Student: The target is AgrC from Staphylococcus: MLVIIVIITINVARELKYRHYKEELETYYKYTLKIESVNNDMRKFRHDYINILATLSDFIREDDMEGLRDYFNNHISPLQDSFQQKNFKLNGVENLQVRGIKGLLTTKVLQAQEKDIQISVEVADPIDYINMNMVDLSRILGIIMDNAIEASEQIKKPIIQIAFIKTDSSIIIIVMNKCSSDTPRVHQLFKKDFSTKGKNRGVGLYTLKEITDSTSNVLLDTTIEGQYFIQKLDILNEDV

The starting minibinder is: SKLRRAYMRFLRAFSQLYNAIALLLDDYENTNDKKLEKKLKKDVRKKMKNFLKAVDNLVKAVKEDAKEKLRRQ

Where do they meet?

Tutor: Every structure and outcome here is a computed prediction, not a laboratory measurement. The binder lays two helices across a mostly helical site. Its first helix sets F10, F14, Y18 and I21 against a hydrophobic surface that includes target F45, F72 and F83, and also meets the target stretch from R99 to E114. Its second runs along the target from I60 to Y31.

Student: How does the binder mutation K63->I affect affinity?

Tutor: It has no discernible effect on predicted affinity. In the second helix, K63 rests against target N39 and M42, while isoleucine touches only M42. The starting design stays.

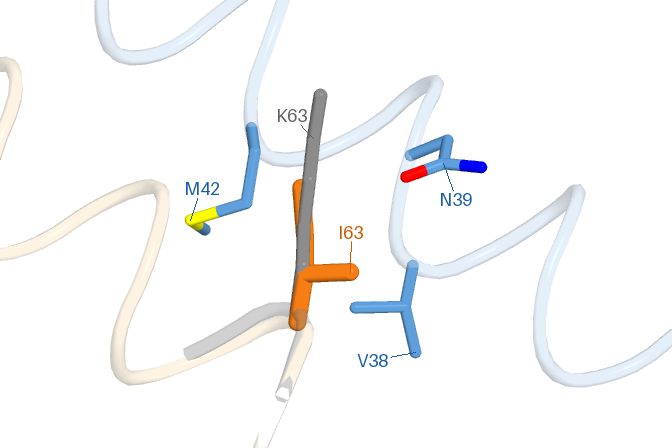
K63->I beside target V38, N39 and M42, with the old side chain gray, the new one orange and target residues blue. In every panel, a dashed line is a polar contact in that particular model; some don't hold up in repeat predictions, and the text doesn't count them.

Student: Should I worry that R12->K/L70->V might wreck binding?

Tutor: No, predicted binding seems unchanged, and neither mutation is kept. In the first helix, lysine preserves the salt bridge to target E114 but loses T107, and binder R9 now pairs with E114 too. Near the binder's end, the shorter valine keeps target Y31 and I35 but loses K34.

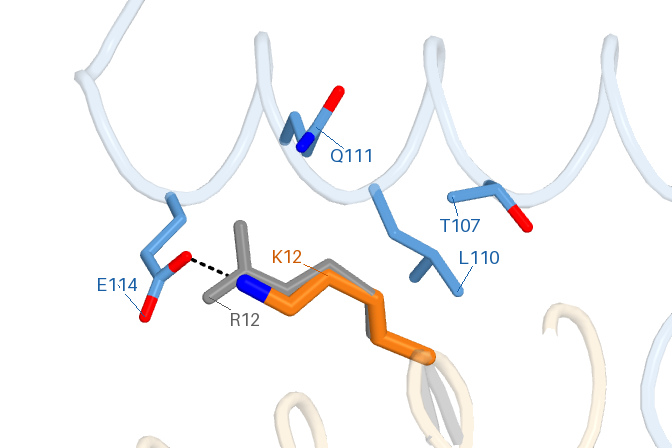
R12->K with target T107, L110, Q111 and E114.

Student: Is S15->A/L36->M an improvement over the best design so far?

Tutor: Yes, a predicted improvement, and both mutations carry forward. In the first helix, alanine gives up serine's hydrogen bond to target Q80 and touches T107 as well as T106. In the second, methionine settles against target V135, which leucine only grazed, while binder L23 loses that contact. Better nonpolar packing may be the reason, but neither mutation can be credited alone.

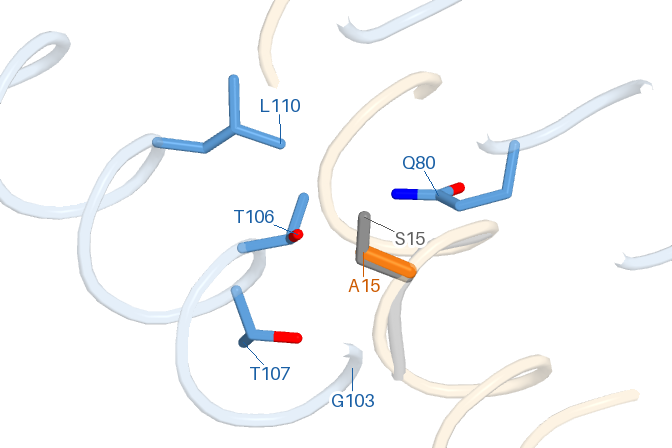
S15->A with target Q80, T106 and T107.

Student: Does K63->M/K67->M reduce the binder's hold?

Tutor: No, the modelled hold is unaffected. Position 63 trades target M42 for V38 while keeping N39, and position 67 stays on target I35. Neither charge appears essential, but the lysines remain.

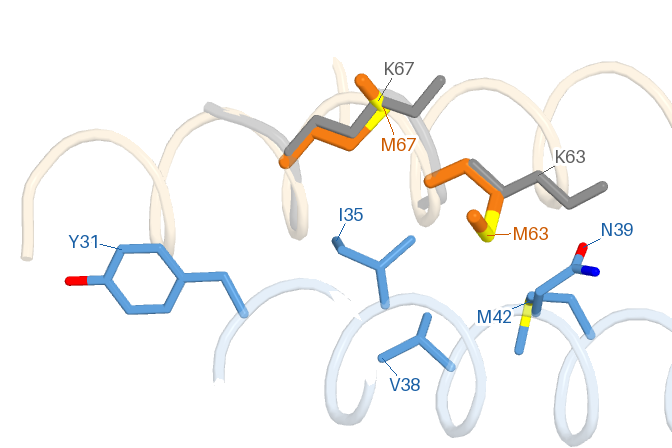
K63->M/K67->M with target I35, V38, N39 and M42.

Student: What does N19->H/D26->I do to affinity?

Tutor: Computed affinity is about the same, so this first-helix pair is dropped. Histidine replaces asparagine's hydrogen bond to the target L104 backbone with bonds to the G100 backbone and S138. Isoleucine turns a salt bridge with target R99 into a packing contact. Gains and losses may cancel.

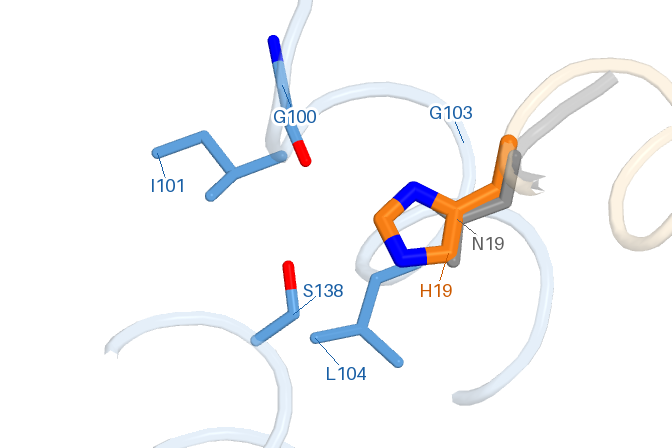
N19->H with target G100, G103, L104 and S138.

Student: Is there reason to fear that Q16->Y/L24->M harms binding?

Tutor: Yes, binding is predicted to worsen, and the mutant is discarded. In the first helix, tyrosine touches target T107 as glutamine did, and methionine adds target I60 to leucine's contact with M65. Binder R12 loses target L110, but these contacts don't clearly explain the decline or show which mutation causes it.

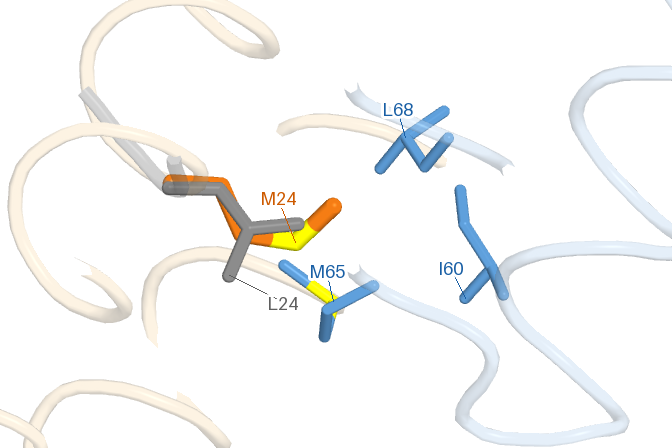
L24->M with target I60, M65 and L68.

Student: Does V59->A/L70->R beat the best design so far?

Tutor: No, it is predicted to be on par and isn't kept. In the second helix, alanine retains target M42 but no longer reaches F45. Arginine loses target K34 and forms a hydrogen bond to the target's Y28. This end of the binder seems tolerant of change.

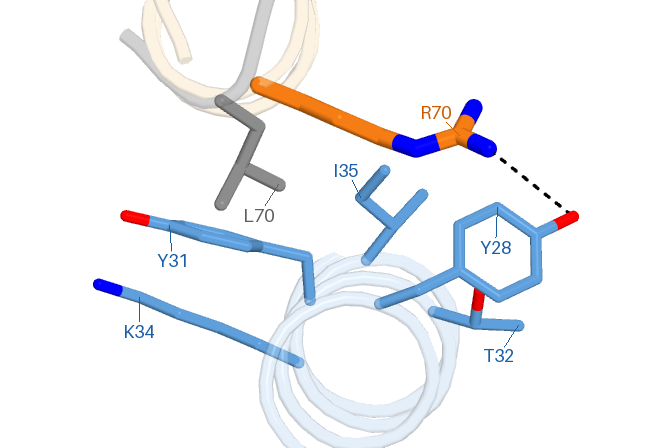
L70->R with target Y28, Y31, K34 and I35.

Student: Does N19->Q loosen the binder's grip?

Tutor: No, the predicted grip becomes firmer, and Q19 joins A15 and M36 in the best design so far. Asparagine hydrogen-bonds to the backbone of target L104. Glutamine, one methylene longer, bonds to the backbone at G100, G103 and L104, where a target loop enters a helix. Binder L23 also gains contact with target G100 and V135. Backbone groups at a helix end often lack partners, and the extra reach probably lets the amide satisfy them better.

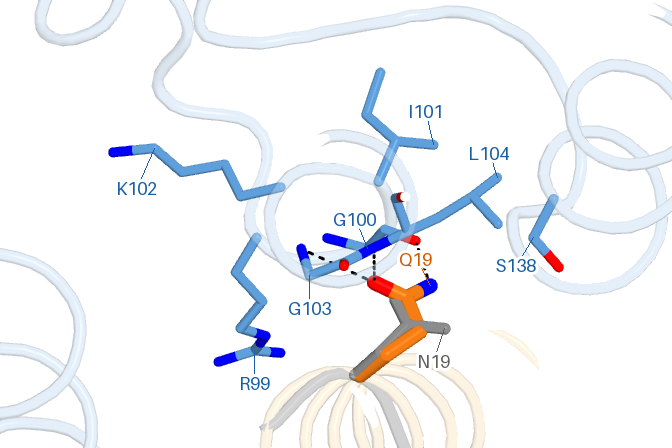
N19->Q with target G100, G103, L104 and S138.

Student: How does affinity respond to K41->D?

Tutor: There is no discernible change in the prediction, so K41 stays. This second-helix lysine lies against target I60 and forms a salt bridge with D63. Aspartate loses the bridge and hardly reaches I60, which suggests those contacts contribute little.

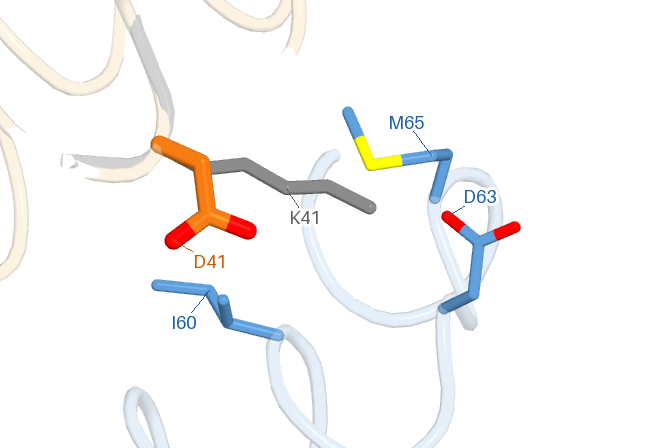
K41->D with target I60, D63 and M65.

Student: I'm worried A15->N might spoil binding. Should I be?

Tutor: No, it is expected to leave binding alone, and A15 remains. Asparagine keeps alanine's contact with target T106 and restores a hydrogen bond to Q80, while binder L11 picks up target L110. A modest polar side chain apparently fits, but the bond brings no evident advantage.

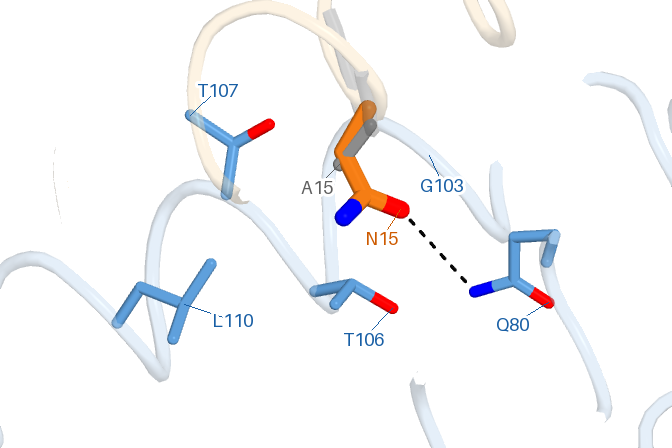
A15->N with target Q80, T106 and L110.

Student: Is T31->Q a step forward?

Tutor: No, it is computed to be level, so T31 stays. At the end of the first helix, either side chain only brushes target N133, so there is probably little to gain or lose.

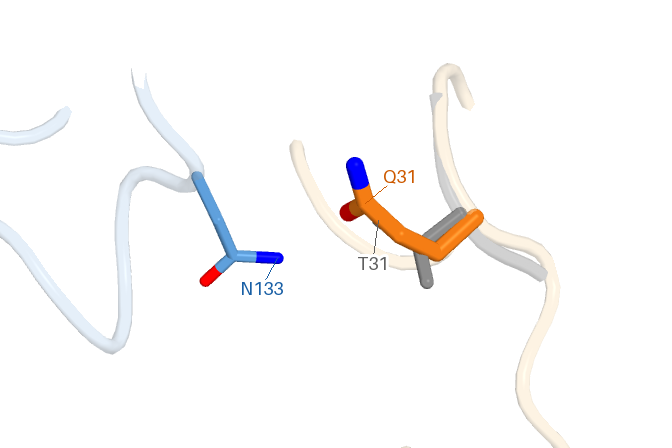
T31->Q with target N133.

Student: Does D56->Y weaken the hold on the target?

Tutor: No, the predicted hold is unaffected, and D56 stays. The second-helix aspartate forms a salt bridge with target R46, whereas tyrosine lies against R46 and I50. That packing may offset both the lost bridge and a new close approach between positively charged binder K63 and target R46.

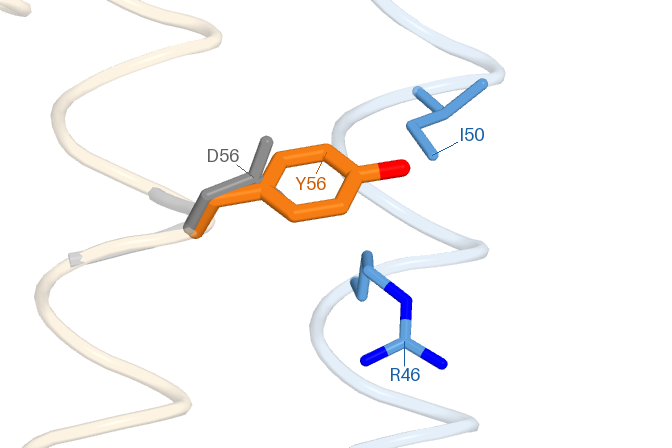
D56->Y with target R46 and I50.

Student: What is the effect of M48->I/V62->A on affinity?

Tutor: Modelled affinity is essentially unchanged, and neither is adopted. Along the second helix, isoleucine keeps target L53 and L56 but loses S57, and alanine still touches target M42. Preserving the hydrophobic contacts may be enough.

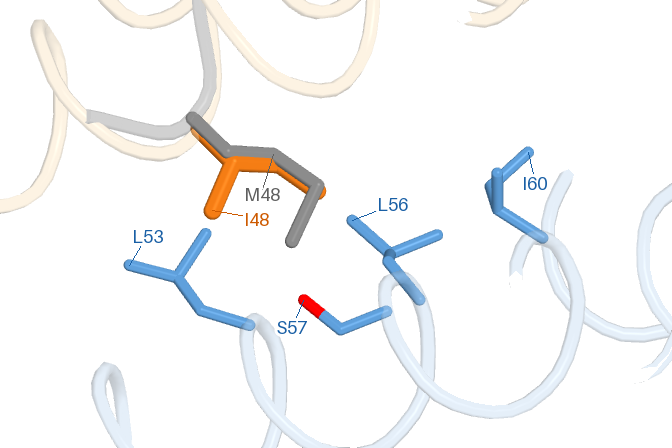
M48->I with target L53, L56 and S57.

Student: Should I be concerned about binding with R45->M/D56->N?

Tutor: No, predicted binding holds steady, and the best design so far stands. In the second helix, methionine leans on target I60, which arginine scarcely met. Asparagine exchanges the salt bridge to target R46 for a hydrogen bond, again suggesting that this charge pair is replaceable.

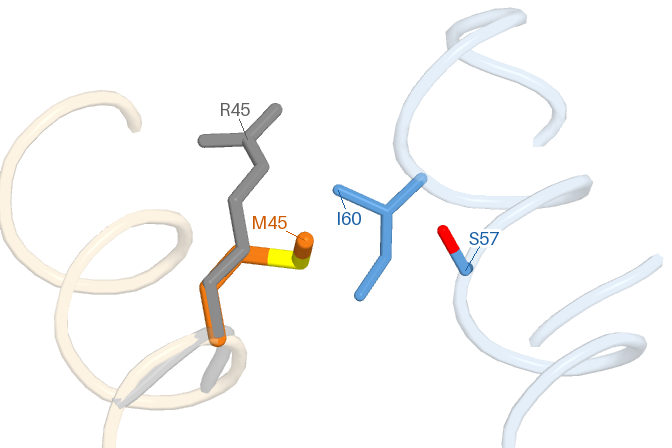
R45->M with target S57 and I60.

Student: Is A15->Y/V55->H better than the best design so far?

Tutor: No, it is a predicted step backward and is set aside. Tyrosine keeps target T106, adds Q80 and F88, and hydrogen-bonds to the Q80 backbone, while binder Y18 shifts from target S77 to I76. In the second helix, histidine meets target F45, R46 and Y49, just as valine did. The tyrosine may crowd its neighbors, or polar histidine may suit that largely aromatic patch poorly, but the two effects can't be separated.

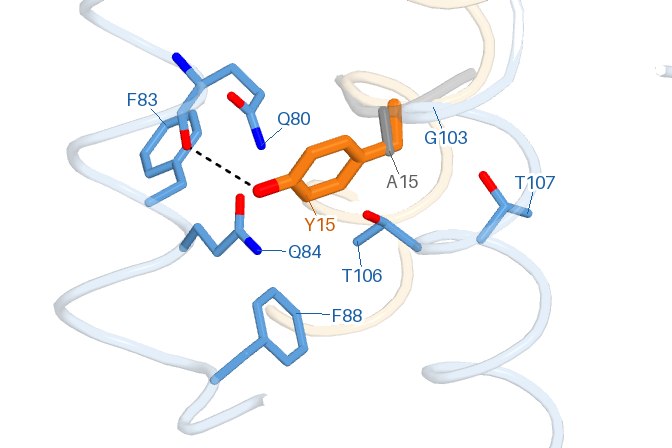
A15->Y with target Q80, F88 and T106.

Student: Which design is best overall?

Tutor: The one carrying S15->A/N19->Q/L36->M, which is predicted to bind far better than the start: SKLRRAYMRFLRAFAQLYQAIALLLDDYENTNDKKMEKKLKKDVRKKMKNFLKAVDNLVKAVKEDAKEKLRRQ

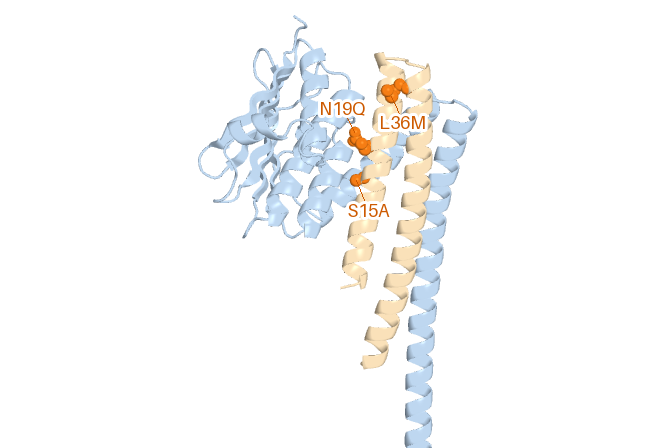
The final complex, with the target pale blue, the binder pale orange and the side chains of S15->A/N19->Q/L36->M as orange spheres.

Student: So what does this target want from a binder?

Tutor: The predictions favor a long hydrophobic face with well-placed polar groups. Binder F10, F14, Y18, I21 and L25 cover the target surface around F45, L68, F72 and F83, while binder M48, F51 and V55 follow the target helix from L56 to F45. Most of these are never mutated, so their importance is inferred from contacts.

The clearest preference is glutamine at binder position 19, reaching the target backbone around G100 to L104. Alanine at 15, against target T106, and methionine at 36, against target V135, are favored as a pair, though asparagine serves about as well at 15.

The predictions are largely indifferent to the salt bridges from binder positions 41 and 56, and to the mutations tried from 59 to 70. They argue against Q16->Y/L24->M and A15->Y/V55->H, both of which put a bulky ring near target T106 or T107, although the partner mutations may be responsible. Both add contacts, so more contact alone is no guide to better predicted binding.